# Mutating a nanobody against a cold shock domain

The target was a bacterial cold shock domain-containing protein.

Target sequence: MSDRLNGIVKWFSNAKGYGFIQPDEGDDVFVHHADIEMDGYRTLTEGEAVTFELVDNGTKGPRAQAVRRA

Starting nanobody, numbered sequentially along the chain: QVQLVESGGGLVQAGGSLRLSCAASERTLSFGAMGWFRQAPGKEREFVAAIYVGYGVTDYADSVKGRFTISRDNNKNTISLQMNSLKPEDTAVYYCAATRTTPRSFEAADFDHWGQGTQVTVSS

This is the structural model for those sequences.
Amino acid sequence: MSDRLNGIVKWFSNAKGYGFIQPDEGDDVFVHHADIEMDGYRTLTEGEAVTFELVDNGTKGPRAQAVRRA
Amino acid sequence: QVQLVESGGGLVQAGGSLRLSCAASERTLSFGAMGWFRQAPGKEREFVAAIYVGYGVTDYADSVKGRFTISRDNNKNTISLQMNSLKPEDTAVYYCAATRTTPRSFEAADFDHWGQGTQVTVSS
Repeated sequence: MSDRLNGIVKWFSNAKGYGFIQPDEGDDVFVHHADIEMDGYRTLTEGEAVTFELVDNGTKGPRAQAVRRA
Repeated sequence: QVQLVESGGGLVQAGGSLRLSCAASERTLSFGAMGWFRQAPGKEREFVAAIYVGYGVTDYADSVKGRFTISRDNNKNTISLQMNSLKPEDTAVYYCAATRTTPRSFEAADFDHWGQGTQVTVSS
């Protein structure tokens, strides 16, 4: 079961194609540009509020999927 | 009380290879990122390579891309740096470093824990 969580974009690099989200609670969450849901170029801005599905399968750090601007 | 201990340095001829290792005194997964910096005499410490240890994502300085590979072994609490096609300009003291954060870029100021360094000397 996926949790839908709130967070703030910690940073996102267009050049690298990834970044990190700081959720309201817990460790930073990795986000790849491919998991950002928006029209056009998939990117995020530092400080931006987002919602996302948390995926944490225990072998890697938490990852974000279905990331949307709040 | 975090301790980082580098090993694997030494003297090698140009074109040769070395593998550096860094052992951490606690689980590497307790850090956001770990990496390698180097300092040649009379120069500032410069970034070489880093890995977001829990996520397996790596980054490299332009001067070493394609020649150096950073890796992790979370079971042994180590990171390693495979250095191939070594050049005299790679001569430096190599430092292992760690931070509990996930920094955007890898500046020395972003790292809180440092090893003692291991000398790498590349002769022509």

Every structure and ranking here came from computation, and no affinity was measured.

1. The first variant changed the nanobody's tyrosine 52 to isoleucine and phenylalanine 106 to tyrosine. Tyr52, in CDR2, lay against the target's aromatic Trp11, Tyr18 and Phe20, while Phe106, in CDR3, only grazed its Lys16. The pair was expected to reduce affinity sharply, so the starting design remained the running best. Ile52 kept Tyr18 and Phe20 but lost Trp11, and Tyr106 made only faint contacts. A short, branched side chain probably could not span the patch as a ring did, although the second mutation may have contributed.

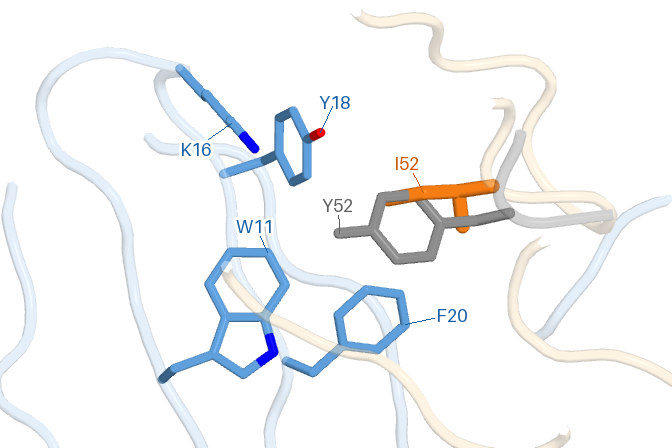
Tyrosine 52 to isoleucine near the target's Trp11, Tyr18 and Phe20, with the old side chain gray, the new one orange and target residues blue. Here and below, any dashes link polar atoms that lie close in one sampled model; some don't hold up in repeat predictions, and the text doesn't count them.

2. Next came tyrosine 52 to phenylalanine, with threonine 102 to methionine. Tyr52 covered the aromatic patch. Thr102, in CDR3, hydrogen-bonded to the target's Lys10 and Asp28, touched Phe20 and bonded to Trp11 through its own backbone. The ranking was essentially unchanged, and neither mutation was kept. Phe52 preserved the aromatic contacts, Met102 gave up the bonds to Lys10 and Asp28, and the nanobody's Asp59 gained one to the target's Tyr18. Both lost hydroxyls seemed dispensable, unless a gain at one position hid a loss at the other.

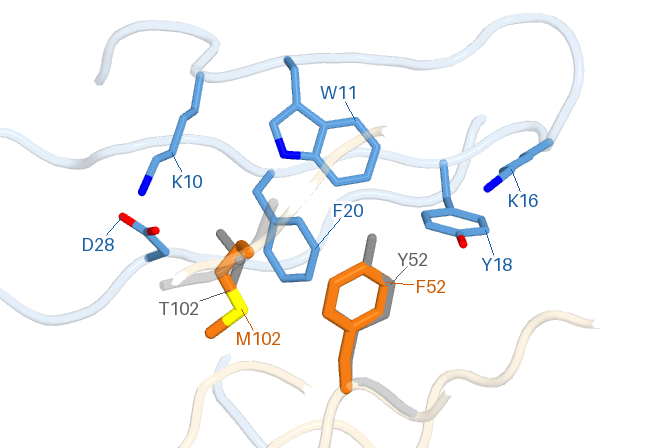
Tyrosine 52 to phenylalanine and threonine 102 to methionine, with target residues including Lys10, Trp11, Phe20 and Asp28.

3. This variant took tyrosine 52 to glycine and glycine 54 to glutamate. Alongside Tyr52 and its aromatic contacts, Gly54 had formed a backbone-to-backbone hydrogen bond with the target's Gly61. The variant ranked far lower and was dropped. It could not be placed on the target with confidence, so its contacts were unknown. Removing the ring would plausibly leave a gap over the patch, but the glutamate's share of the decline could not be separated.

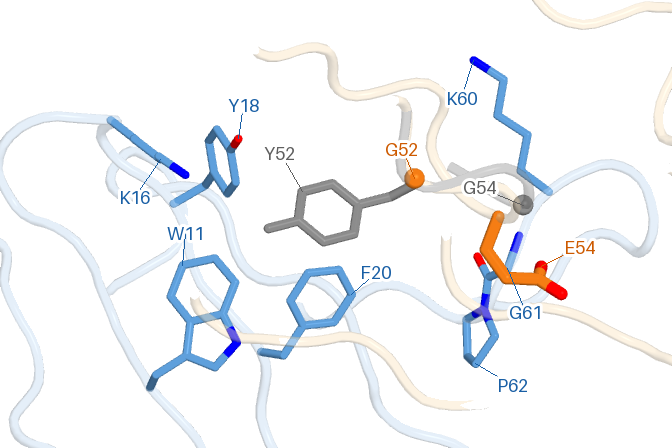
Tyrosine 52 to glycine and glycine 54 to glutamate, overlaid on the earlier design's pose near the target's Trp11, Tyr18, Phe20 and Gly61.

4. Two more CDR2 mutations followed, tyrosine 55 to leucine and threonine 58 to isoleucine. Tyr55 nestled against the target's Phe20, Phe30, Gly61 and Pro62 and hydrogen-bonded to the backbone of Asp28, whereas Thr58 just brushed Tyr18. Predicted affinity fell steeply, and the starting design stayed. Again there was no reliable model of the complex. Since Tyr55 had made much more contact than Thr58, the loss of its broad ring was the likelier cause.

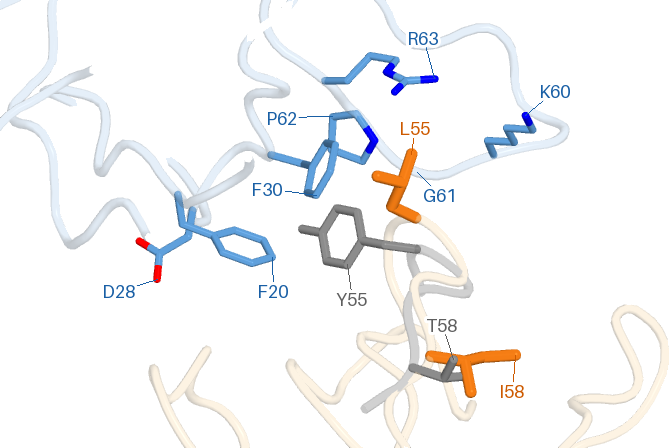
Tyrosine 55 to leucine and threonine 58 to isoleucine, with the target's Phe20, Asp28, Phe30, Gly61 and Pro62.

5. Tyrosine 52 to phenylalanine returned, this time with proline 103 to glutamine. Tyr52 sat on the aromatic patch, and Pro103, in CDR3, made glancing contact with the target's Trp11. This combination ranked lower and was set aside. Phe52 held the same partners and Gln103 still skimmed Trp11, so the contacts did not explain the drop. Proline may have helped shape the loop, or Phe52 may have carried a cost that Met102 masked in variant 2.

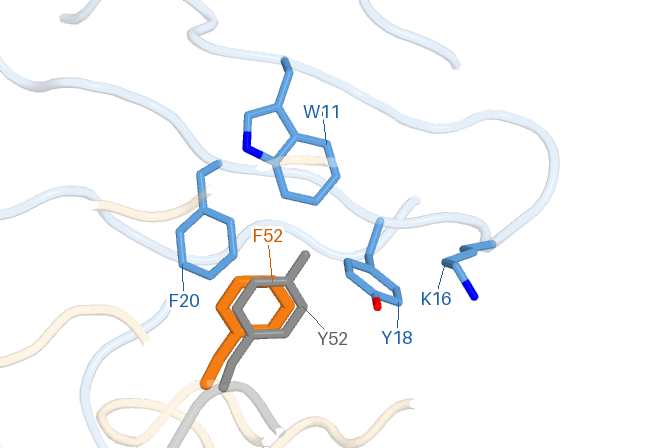
Tyrosine 52 to phenylalanine beside the target's Trp11, Lys16, Tyr18 and Phe20.

6. Here the mutations were proline 103 to histidine and arginine 104 to serine. Pro103 grazed the target's Trp11. Arg104 rested against that ring, hydrogen-bonded to the backbone of Phe12 and used its own backbone to bond to Lys16. Expected affinity hardly moved, leaving the running best in place. His103 remained peripheral, and Ser104 kept Trp11 and Lys16 but lost Phe12. Elsewhere, the nanobody's Thr101 bonded to the target's Lys10, and Tyr55 settled against Asp28. Neither proline nor arginine appeared indispensable, though the new contacts may have offset their loss.

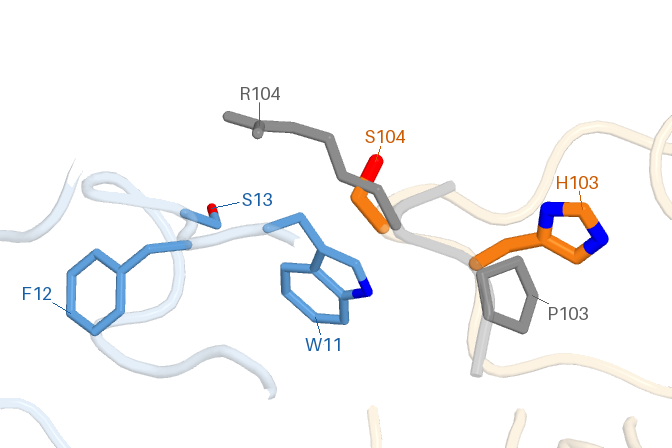
Arginine 104 to serine and proline 103 to histidine, with the target's Trp11, Phe12 and Ser13.

7. A single mutation changed aspartate 59 to threonine. Asp59, in CDR2, had formed a salt bridge with the target's Lys16. The change was expected to reduce affinity and was not kept. Thr59 still hydrogen-bonded to the lysine, and the nanobody's Tyr55 picked up contact with the target's Arg63. A neutral hydroxyl was apparently a poor substitute for a negative charge facing Lys16.

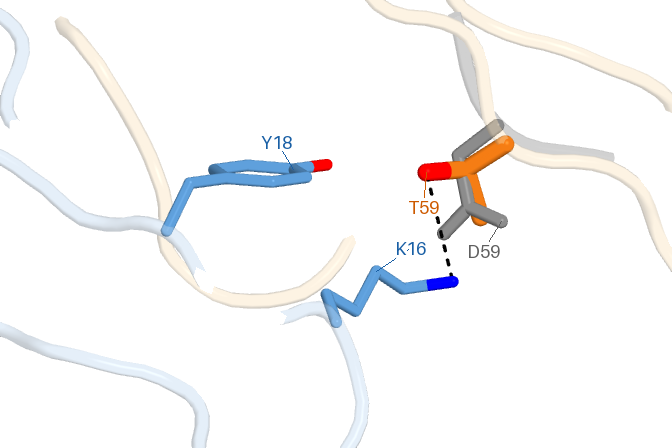
Aspartate 59 to threonine near the target's Lys16 and Tyr18.

8. This variant combined leucine 29 to serine in CDR1 with glycine 56 to leucine in CDR2. Neither original residue made consistent contact with the target. It ranked higher and became the running best. Ser29 stayed clear of the interface, Leu56 lightly touched the target's Thr59, and the nanobody's Tyr55 now lay against Asp28. Leucine may have extended the interface or steadied its loop, but these modest contacts did not establish which mutation helped.

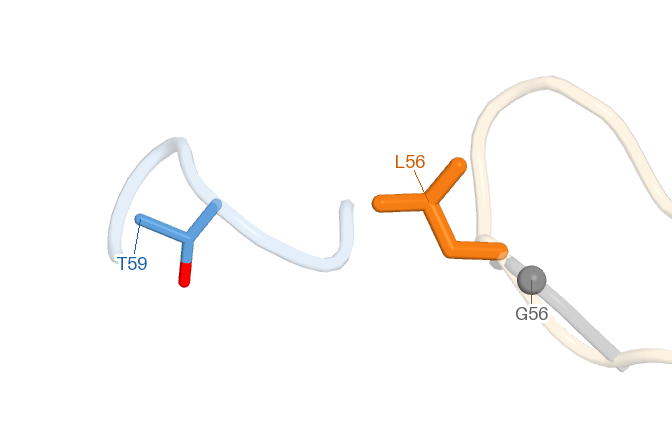
Glycine 56 to leucine beside the target's Thr59.

9. On that background, threonine 58 to tyrosine was paired with arginine 104 to methionine. Thr58 brushed the target's Tyr18. Arg104 had its contacts with Trp11, Phe12 and Lys16, plus a salt bridge to Glu46 in this model. The result ranked about level with the running best and was not adopted. Tyr58 made no more of Tyr18 than threonine had. Met104 lost Phe12 and Glu46, kept Trp11 and Lys16, and added Ser13. As with serine, the contacts that survived did not require a charge, which might explain the tolerance.

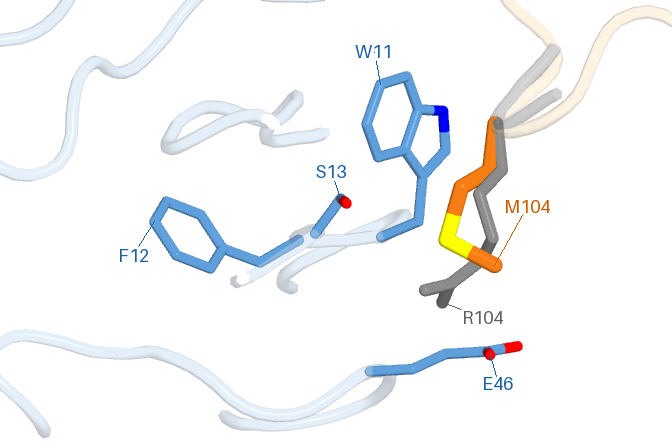
Arginine 104 to methionine, with the target's Trp11, Phe12, Ser13 and Glu46.

10. Threonine 102 to leucine was then tested alone. Thr102 had hydrogen bonds to the target's Lys10 and Asp28, a backbone bond to Trp11 and contact with Phe20. The mutation was expected to enhance affinity, and it was carried forward. Leu102 retained the backbone bond and fitted against Phe20 and Asp28, giving up the side-chain hydrogen bonds. Polar bonds at a protein surface compete with water, so a nonpolar side chain that fitted well beside Phe20 was probably worth more.

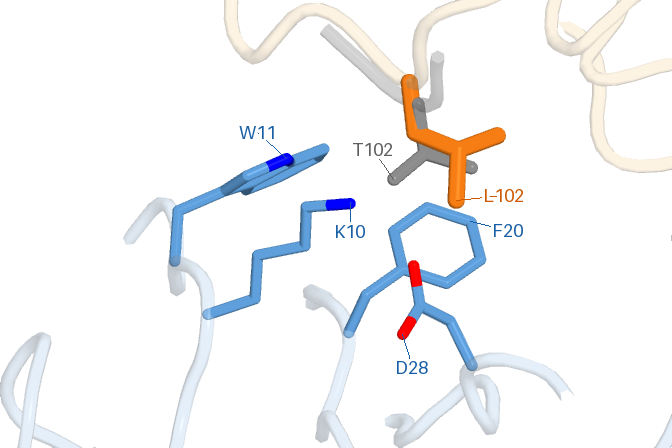
Threonine 102 to leucine among the target's Lys10, Trp11, Phe20 and Asp28.

11. The next variant changed glycine 54 to arginine and tyrosine 55 to tryptophan. Gly54 had its backbone bond to the target's Gly61. Tyr55 contacted Phe20, Asp28, Phe30, Gly61 and Pro62, and hydrogen-bonded to the Asp28 backbone and, through its own backbone, to Arg63. Together the mutations ranked higher, giving a new running best. Arg54 preserved the Gly61 bond and added a salt bridge to the target's Asp27. Trp55 let go of Asp28, kept the other contacts and bonded to the backbone of Pro62. The charge pair, the larger ring or both could have produced the gain.

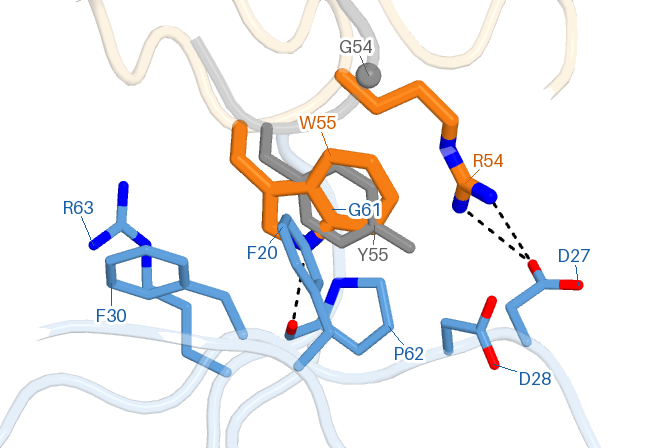
Tyrosine 55 to tryptophan and glycine 54 to arginine, with target residues including Phe20, Asp27, Phe30, Gly61 and Pro62.

12. The same positions changed again, arginine 54 to glutamine and tryptophan 55 to serine. Arg54 had engaged the target's Asp27 and Gly61, and Trp55 had covered Phe20, Phe30, Gly61 and Pro62. This variant ranked much lower and was discarded. Gln54 lost both the salt bridge and the backbone bond, and Ser55 retained only Phe30. Serine was presumably too small to fill the site, echoing variant 4, although the losses at position 54 could also have mattered.

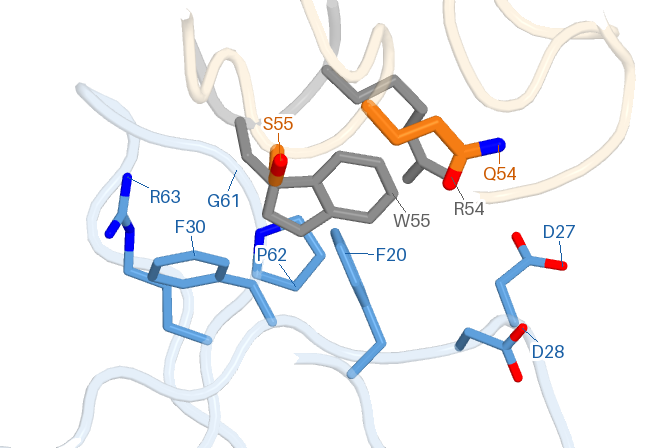
Tryptophan 55 to serine and arginine 54 to glutamine near the target's Phe20, Asp27, Phe30, Gly61 and Pro62.

13. Leucine 56 to isoleucine altered a residue that by now leaned against the target's Lys60. Predicted affinity stayed much the same, and leucine was retained. Ile56 met the same lysine. Either nonpolar shape could probably lie along its hydrocarbon stem, suggesting that the exact branching mattered little.

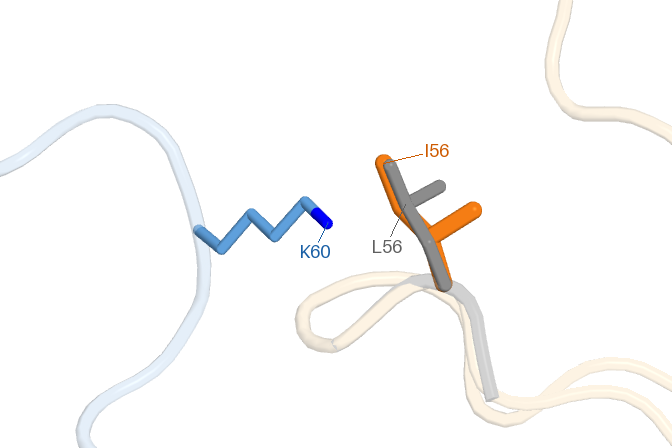
Leucine 56 to isoleucine next to the target's Lys60.

14. In CDR3, leucine 102 to valine accompanied arginine 104 to tyrosine. Leu102 touched the target's Phe20 and Asp28, Arg104 lay on Trp11, and their backbones bonded to Trp11 and Lys16, respectively. The pair was expected to reduce affinity, so the running best stood. Both backbone bonds survived. Val102 kept Phe20 but traded Asp28 for Lys10, while Tyr104 touched Trp11 and Ser13. Given the earlier tolerance at position 104, valine's shorter reach was a plausible cause, though the bulky tyrosine could not be excluded.

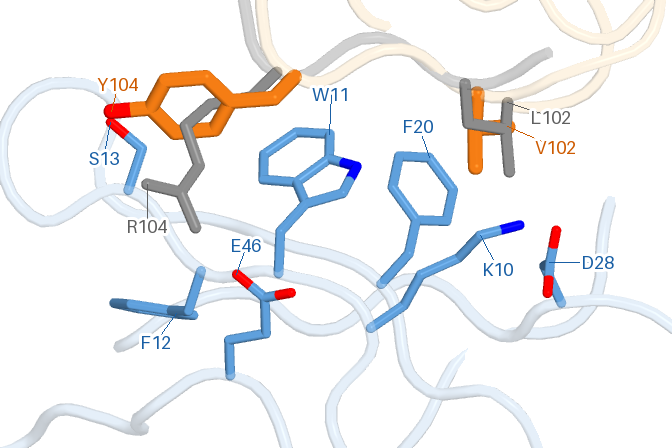
Leucine 102 to valine and arginine 104 to tyrosine, with target residues including Lys10, Trp11, Ser13, Phe20 and Asp28.

15. Tyrosine 52 to histidine was made on its own. Tyr52 still spanned the target's Trp11, Tyr18 and Phe20. The ranking dropped a long way, and tyrosine stayed. His52 touched Tyr18 and Phe20 and even gained a hydrogen bond to Tyr18, but it lost Trp11, as isoleucine had. With no second mutation involved, this was the clearest evidence that a smaller, more polar ring did not suit the patch.

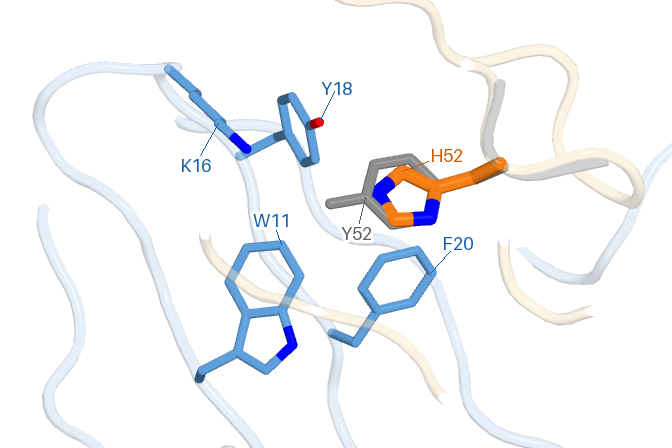
Tyrosine 52 to histidine beside the target's Trp11, Tyr18 and Phe20.

16. This variant changed leucine 56 to aspartate and proline 103 to lysine. Leu56 rested on the target's Lys60, and Pro103 skimmed Trp11. It ranked lower and was not kept. Asp56 only grazed Lys60, forming no salt bridge, and Lys103 stayed marginal. The nanobody's Trp55 shifted its hydrogen bond from the Pro62 backbone to that of Asp28, which it also lay against, and Arg72 bonded to the backbone of the target's Thr59. Lost nonpolar contact at position 56 may have been responsible, as might the lysine at 103.

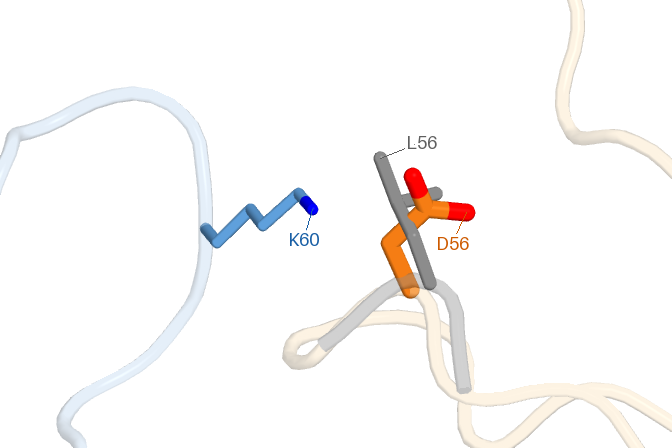
Leucine 56 to aspartate next to the target's Lys60.

The best design overall was variant 11, carrying Ser29, Arg54, Trp55, Leu56 and Leu102. It ranked far higher than the start, and its interface was predicted with confidence.

Final sequence: QVQLVESGGGLVQAGGSLRLSCAASERTSSFGAMGWFRQAPGKEREFVAAIYVRWLVTDYADSVKGRFTISRDNNKNTISLQMNSLKPEDTAVYYCAATRTLPRSFEAADFDHWGQGTQVTVSS

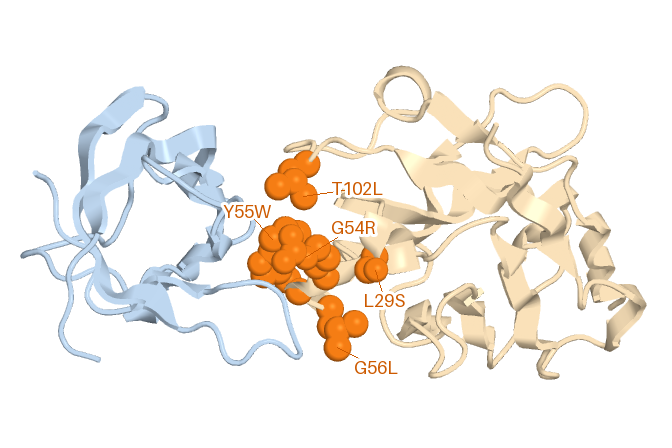
The final complex, with the target pale blue, the nanobody pale orange and the side chains that differ from the start as orange spheres.

The predictions favored a binder that covered the target's exposed aromatic residues with large rings. Position 52 did best with tyrosine, or possibly phenylalanine, spanning Trp11, Tyr18 and Phe20. Position 55 suited tryptophan or tyrosine against Phe20, Phe30, Gly61 and Pro62. Nonpolar side chains completed the surface: leucine at 102 beside Phe20, leucine or isoleucine at 56 along Lys60, and the untested Val57 on Tyr18 and Phe30.

Around that core, the models favored aspartate at 59 facing Lys16 and, at least alongside Trp55, arginine at 54 facing Asp27. Position 104 tolerated serine and methionine, with its Trp11 contact and backbone bond to Lys16 intact. The main things to avoid were smaller side chains at 52 or 55 and loss of the charge at 59. Aspartate at 56, valine at 102, glutamine or lysine at 103 and tyrosine at 104 were also disfavored, though each was tested only as part of a pair.